A lone tryptophan, set in a strand, distinguishes the site studied here on a DUF4440 domain-containing protein from Exiguobacterium. The binder is a 116-residue nanobody, numbered sequentially rather than by an antibody scheme. Every structure and binding outcome comes from computation, not measurement.

Target: MTLENTMHQLQESMLKGDLTQVSHLLSPEFTFIDALGRSFDAETYLDHYVDPENIRWLSRTDDFSYIDHFEDTAIQYSLTEDRFEYGTTQYVGRFRVVSVYRATTEGWKWHFGQLTSLDPS

Starting nanobody: QVQLVESGGGLVQPGGRLRLSCAASGFTSYPISMQWYRQSPGTERELVAAIILGFGLIDYGDSVKGRFTISRDNAKTTVYLEMNSLKPEDTATYYCSARASSTDYWGRGTQVTVSS

Structure prediction before any mutation:
């Protein structure tokens, strides 16, 4: 599975709230840092940021993206506008997102993500 | 055990101000968001303000924009609601809420009454 395929499948799976497919795209050592600086592993990330019982992703736009490639590692720098439903309320936020992907024998996996809010807190 | 404790409600004249506090404790996992809701008898519970902690986002109900401010203390799990330019229609029971791990937690509420 190519890096491009992994990135597209990850975005599509997040928008669908497909826990199984998102979980498959994460490395075993996956770490996510949220806008408060809190650290999440794969299980807690899925629970808090993917599970449709907690969050429903509606869209991601303004998707400027730059990728630094290394042999088995890629770093993606993105500026996004995300729309999501939390509880019964819809929200729009703008973010800087940094993602690290790792190549494995099973394909490229999302290994690290960090989200920084561009809106006032 | 998870506890959300509201304080700071009371009686105030129109045009006045109040500051509500919500102290949260006992969470075994991080809350994703904390919110203030309000409800008057015979009405549906209405979102007043939310802070979506993991995204660093703040949202306000349309009727309170520009008059109310939600904030938090990073050193403590305490969320505040600063209410300015209060109107009789702001009279309600104000509830603190937190969401963690698909579970919503609610405080017991604090009464705000705006009357001359």
């Amino acid at each position: 599975m190519t890096l491009e395929n992994t990135m597209h499948q990850l975005q599509e799976s997040m928008l669908k709230g497909d826990l199984t497919q998102v979980s498959h795209l994460l490395s075993p050592e996956f770490t996510f840092i949220d806008a408060l600086g809190r650290s999440f592993d794969a299980e807690t990330y899925l629970d808090h940021y993917v599970d449709p019982e907690n969050i429903r992703w509606l869209s991601r736009t303004d998707d400027f993206s730059y990728i630094d490639h290394f042999e088995d590692t890629a770093i993606q720098y993105s500026l996004t506008e995300d729309r999501f439903e939390y509880g019964t309320t819809q929200y729009v936020g703008r973010f800087r997102v940094v993602s690290v992907y790792r190549a494995t024998t099973e394909g490229w996996k999302w290994h690290f993500g960090q989200l920084t809010s561009l809106d006032p807190s | 055990q998870v506890q959300l404790v509201e304080s700071g409600g009371g009686l105030v004249q129109p045009g006045g101000r109040l500051r509500l506090s919500c102290a949260a404790s006992g969470f075994t996992s991080y809350p994703i968001s904390m919110q203030w809701y309000r409800q008057s008898p015979g009405t549906e519970r209405e979102l007043v303000a939310a802070i979506i902690l993991g995204f660093g986002l703040i949202d306000y109900g349309d009727s309170v924009k520009g008059r109310f401010t939600i904030s938090r203390d990073n050193a403590k799990t305490t969320v505040y609601l600063e209410m300015n330019s209060l109107k009789p229609e702001d009279t309600a029971t104000y509830y603190c809420s937190a969401r963690a791990s698909s579970t919503d937690y609610w405080g017991r509420g604090t009464q705000v009454t705006v009357s001359s």

The first mutant carries S29R in CDR1. The starting design has no reliable placement on the target, so Ser29 has no assignable contacts. Predicted binding improves, and S29R becomes the incumbent, the design on which further edits are made. Arg29 lies against target Glu43 and Thr44, and its salt bridge to Glu43 plausibly helps position the loop.

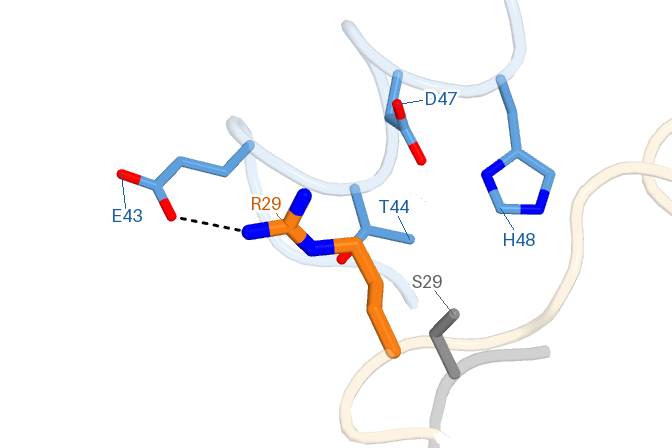
S29R near target Glu43, Thr44, Asp47 and His48, with the old side chain gray, the new one orange and target residues blue. Throughout, dashed lines are the polar contacts of just the one model drawn; only those that persist from model to model count as bonds in the text.

I32K/I52L alters Ile32, which touches target Asp47, His48, Asn54 and Tyr86, and CDR2's Ile52, which meets target Phe84, Tyr86 and Tyr91. The pair is predicted to be binding-neutral and is not kept. Both positions retain their partners, and Lys32 forms a salt bridge with Asp47. Contacts lost by binder Ser33 and Arg99 may offset that gain.

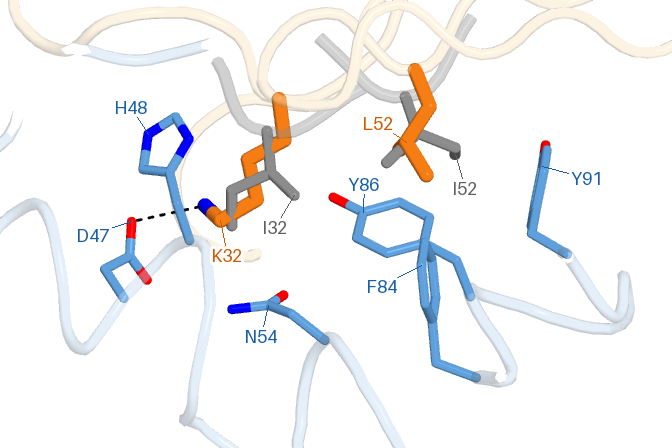
I32K/I52L among target Asp47, His48, Asn54, Phe84, Tyr86 and Tyr91.

Y30N replaces a CDR1 ring resting on target Arg38 and Phe40. The mutant is expected to stick less well than the incumbent. Asn30 keeps those neighbors and adds a backbone hydrogen bond to target His48, which apparently cannot make up for the missing aromatic surface.

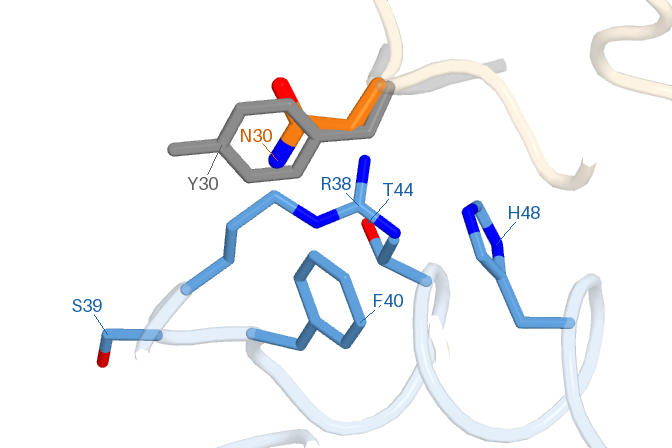
Y30N beside target Arg38, Phe40 and His48.

R29I/D59V removes the arginine paired with target Glu43 and a CDR2 aspartate touching target Tyr91. The modeled binder engages far less tightly than the incumbent and has no dependable placement. Losing the salt bridge may contribute, but neither edit is tested alone.

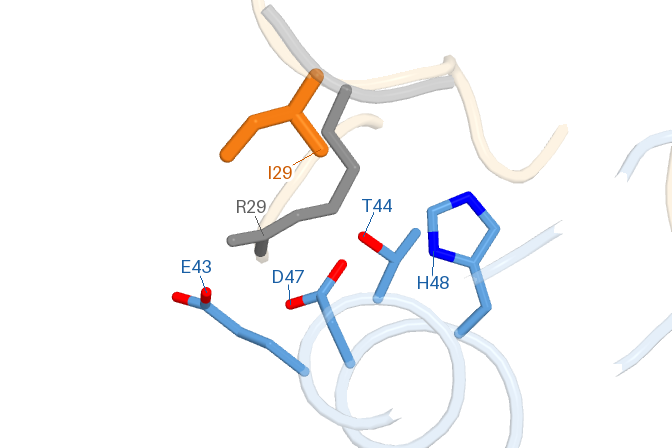
R29I near target Glu43, Thr44, Asp47 and His48.

I32K, now alone, replaces the CDR1 isoleucine between target Asp47, His48, Asn54 and Tyr86. The modeled complex is greatly destabilized, with no trustworthy arrangement. Partly burying a charge could be costly, although the contacts do not explain why lysine is tolerated alongside I52L.

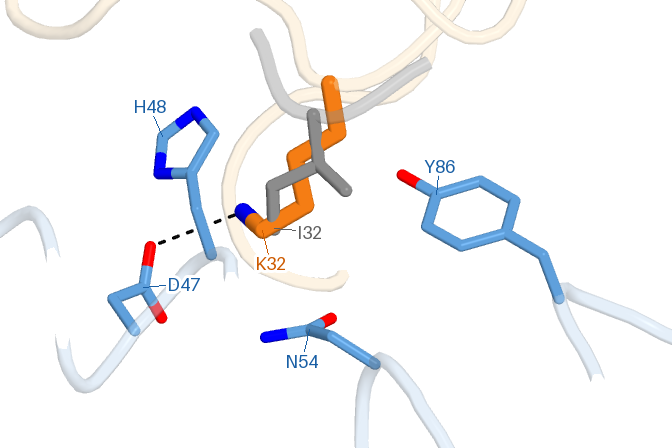
I32K among target Asp47, His48, Asn54 and Tyr86.

F55Y/L57I makes conservative changes in CDR2. Phe55 nestles among target Tyr49, Ile55, Trp57, Phe84 and Phe95, while Leu57 covers target Phe84, Tyr91, Gly93 and Phe95. The mutant is predicted to bind far less tightly and cannot be placed reliably. This hydrophobic pocket may reject the added hydroxyl, the shifted branch or both.

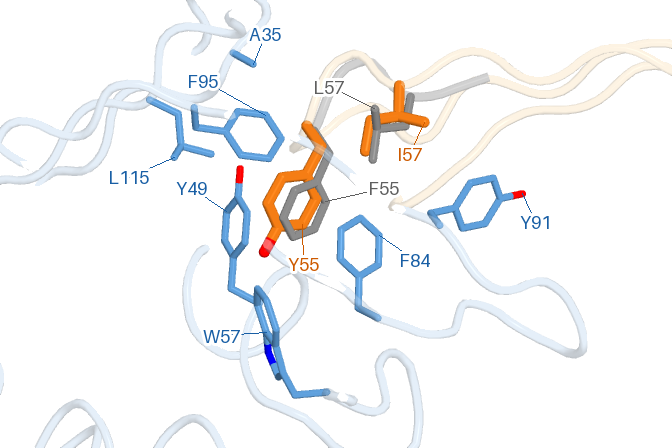
F55Y/L57I with target Tyr49, Trp57, Phe84, Tyr91 and Phe95.

I32W puts a large ring where isoleucine meets target Asp47, His48, Asn54 and Tyr86. Computed binding deteriorates, and the binder's position becomes uncertain. The space is probably too small for tryptophan.

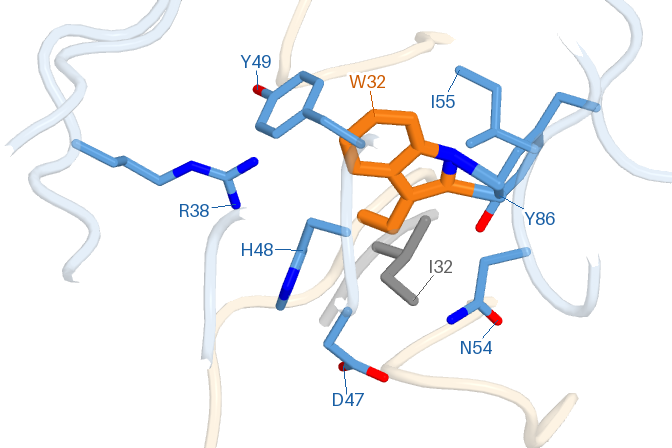
I32W surrounded by target Asp47, His48, Asn54 and Tyr86.

A50F enlarges a CDR2 alanine that only grazes target Tyr91. The edit is binding-neutral in the prediction, so the incumbent stays. Phe50 leans on Tyr91 and binder Asp59 hydrogen-bonds to it, but binder Leu57 loses target Tyr91 and Phe95, suggesting an even trade.

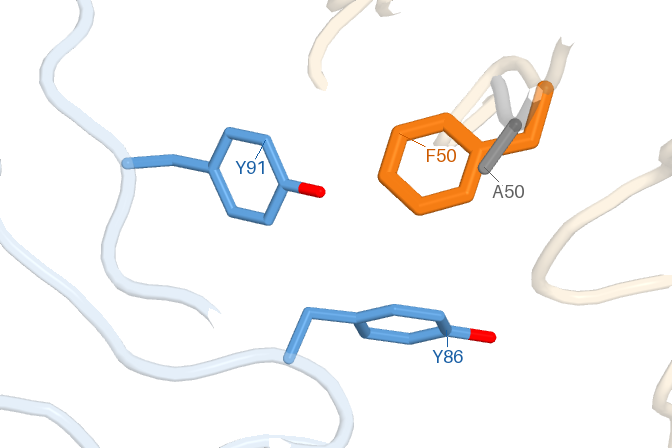
A50F near target Tyr86 and Tyr91.

G54S adds a side chain to a CDR2 glycine whose backbone hydrogen-bonds to target Tyr49 and the backbone of target Ala35. The mutant is predicted to stick better and becomes the incumbent. Ser54 preserves those bonds and fits against target His48 and Tyr49. New hydrogen bonds also link binder Arg29 to target Thr44, and the binder's Pro31 backbone to target Arg38. Serine likely fills a small gap and helps seat CDR1.

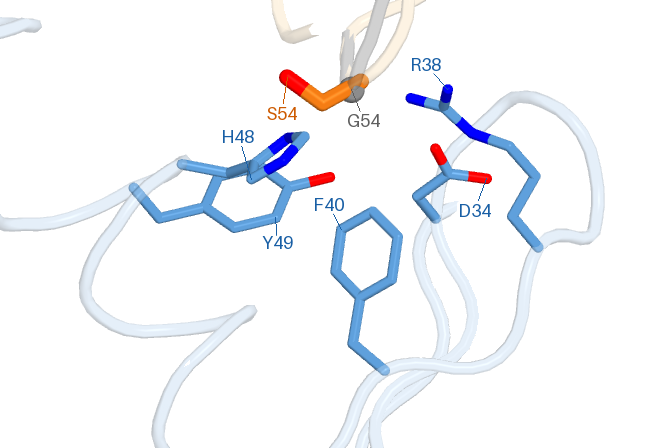
G54S near target Asp34, Arg38, Phe40, His48 and Tyr49.

R29N replaces the arginine now bonded to target Glu43 and Thr44. The modeled binder engages about as tightly as the incumbent, which is retained. Asn29 makes no persistent contact, so the salt bridge seems dispensable once Ser54 is present.

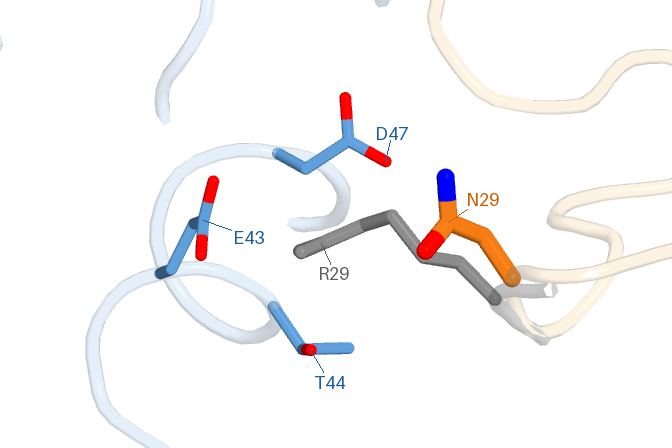
R29N beside target Glu43, Thr44 and Asp47.

Y30H changes the tyrosine that lies on target Arg38 and Phe40 and now bonds through its backbone to target His48. The modeled complex is about as stable as before, and the edit is not adopted. His30 keeps all these contacts. Together with Y30N, this suggests that an aromatic ring matters more than the tyrosine hydroxyl.

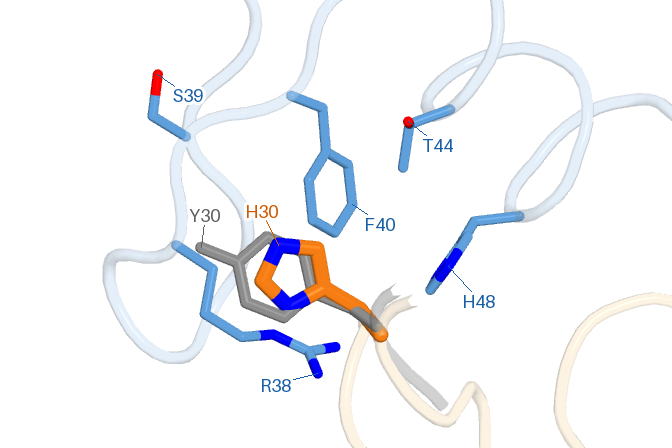
Y30H with target Arg38, Phe40 and His48.

S54D/S101G alters the serine contacting target Ala35, His48 and Tyr49, plus a CDR3 serine brushing target Asp47. The mutant is predicted to bind less tightly. Asp54 gains a salt bridge to target Arg38, but sits near the like charge of target Asp34 and loses the Ala35 backbone bond. The Gly101 backbone bonds to target Asn54, and binder Arg29 switches from target Glu43 to Asp47. Repulsion and lost backbone pairing may outweigh the gains, though either edit could be responsible.

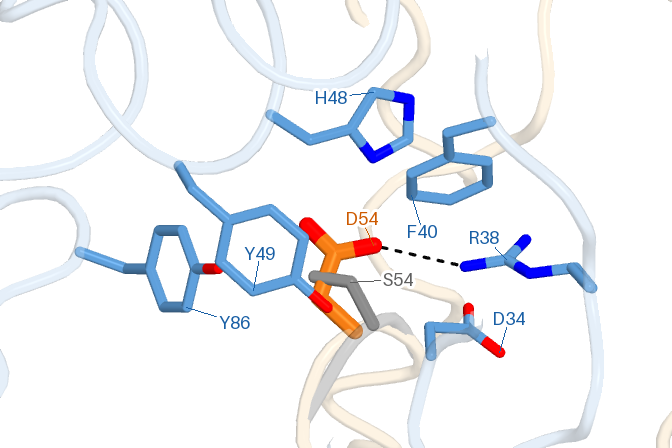
S54D among target Asp34, Arg38, His48 and Tyr49.

G56V/D59S changes a CDR2 glycine that scarcely reaches target Ala35 and the aspartate against target Tyr91. Predicted binding improves, and both edits join the incumbent. Val56 covers target Ala35 and Leu36, Ser59 hydrogen-bonds to Tyr91, and binder Leu57 extends to target Val92. The benefit could come from added nonpolar contact, the new bond or both.

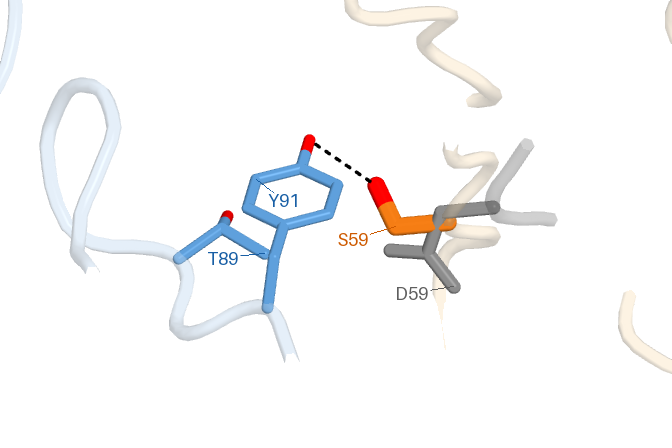
D59S beside target Thr89 and Tyr91.

L53V shortens a CDR2 leucine resting on target Leu36. The edit hinders predicted binding. Val53 only skims target Leu36 and Arg38, and the binder's framework Arg72 also loses Leu36. Leucine's reach appears to matter.

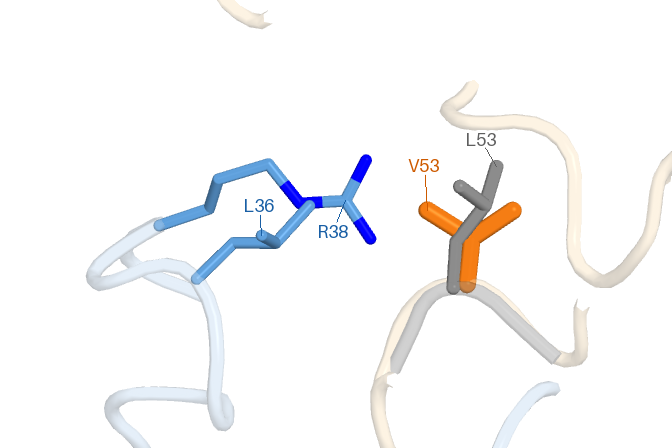
L53V near target Leu36 and Arg38.

S54T/S101W enlarges the serine against target His48 and Tyr49 and the one just reaching target Asp47. The mutant is expected to stick less well than the incumbent. Thr54 adds a hydrogen bond to Tyr49, and Trp101 lies on target Glu43 and Asp47. However, binder Arg29 sits less closely on Glu43, and binder Leu57 leaves target Val92. Extra bulk at either position may shift the fit.

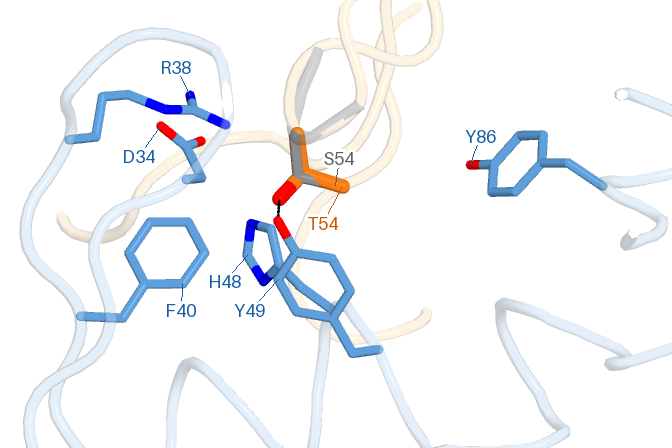
S54T with target Asp34, Arg38, His48 and Tyr49.

F55Q/L57A replaces the phenylalanine and leucine that share target Phe84 and Phe95. The modeled complex is strongly destabilized and lacks a credible geometry. A polar amide and a small methyl group presumably leave the hydrophobic pocket poorly filled.

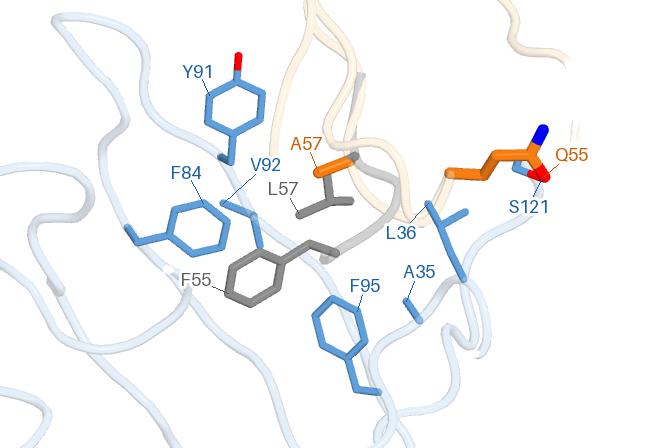
F55Q/L57A laid onto the earlier design's position, near target Phe84, Tyr91, Val92 and Phe95.

I52L/S59P changes the isoleucine touching target Tyr86 and Tyr91 and the serine bonded to Tyr91. The mutant is predicted to bind far less tightly, with no settled placement. Proline is the likelier cause, since it removes the hydroxyl and constrains the backbone, and I52L is tolerated with I32K. Neither edit is isolated, however.

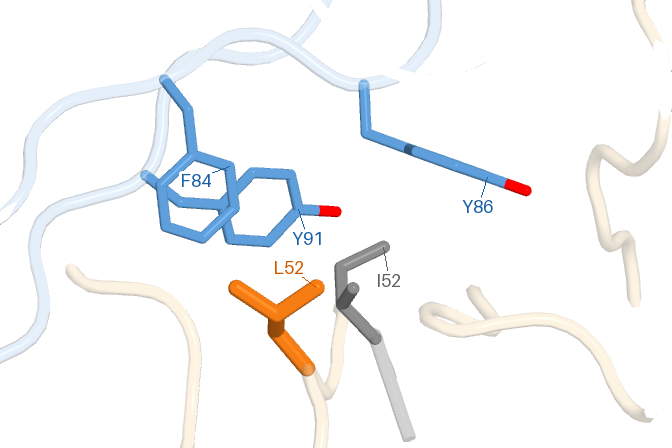
I52L beside target Phe84, Tyr86 and Tyr91.

R29I/F55L replaces the arginine bonded to target Glu43 and Thr44 and the ring in the pocket at target Trp57. Computed binding deteriorates sharply. Ile29 merely brushes target Asp47. Leu55 keeps target Tyr49, Phe84 and Phe95 and gains Leu115, but misses target Ile55 and Trp57. The neutral R29N result points toward the lost ring, although Ile29 may carry its own cost.

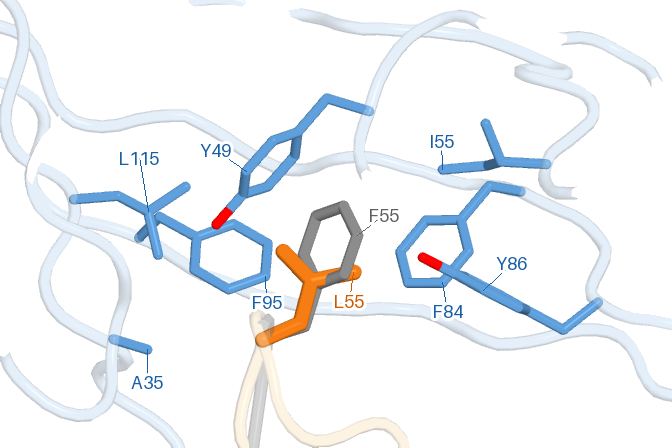
F55L among target Tyr49, Ile55, Phe84, Phe95 and Leu115.

The best design is S29R/G54S/G56V/D59S, which has a confidently modeled interface and far better predicted binding than the start.

Final nanobody: QVQLVESGGGLVQPGGRLRLSCAASGFTRYPISMQWYRQSPGTERELVAAIILSFVLISYGDSVKGRFTISRDNAKTTVYLEMNSLKPEDTATYYCSARASSTDYWGRGTQVTVSS

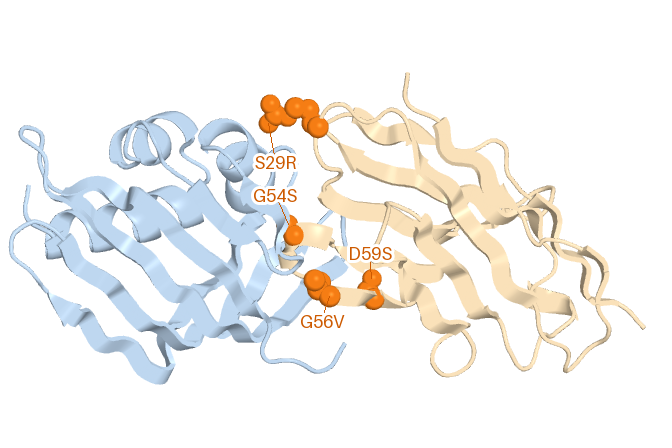
The final complex, with the target pale blue, the binder pale orange and side chains that differ from the start as orange spheres.

The predictions favor a hydrophobic CDR2 at the center of the interface. Binder Phe55 reaches target Ile55 and Trp57, while binder Leu57 and Ile52 cover the neighboring aromatic residues, and binder Leu53 and Val56 meet target Leu36. Binder position 54 does best with a small, neutral serine that preserves backbone pairing with target Ala35, and Ser59 offers a hydrogen bond to target Tyr91. In CDR1, the predictions favor an aromatic ring at 30 and isoleucine at 32, while Arg29 helps initially but is later replaceable by asparagine.

They disfavor tryptophan or an unaccompanied lysine at binder position 32, asparagine at 30 and valine at 53. On the weaker evidence of paired edits, they also argue against altering Phe55 or Leu57, adding negative charge or branching at 54, and placing proline at 59.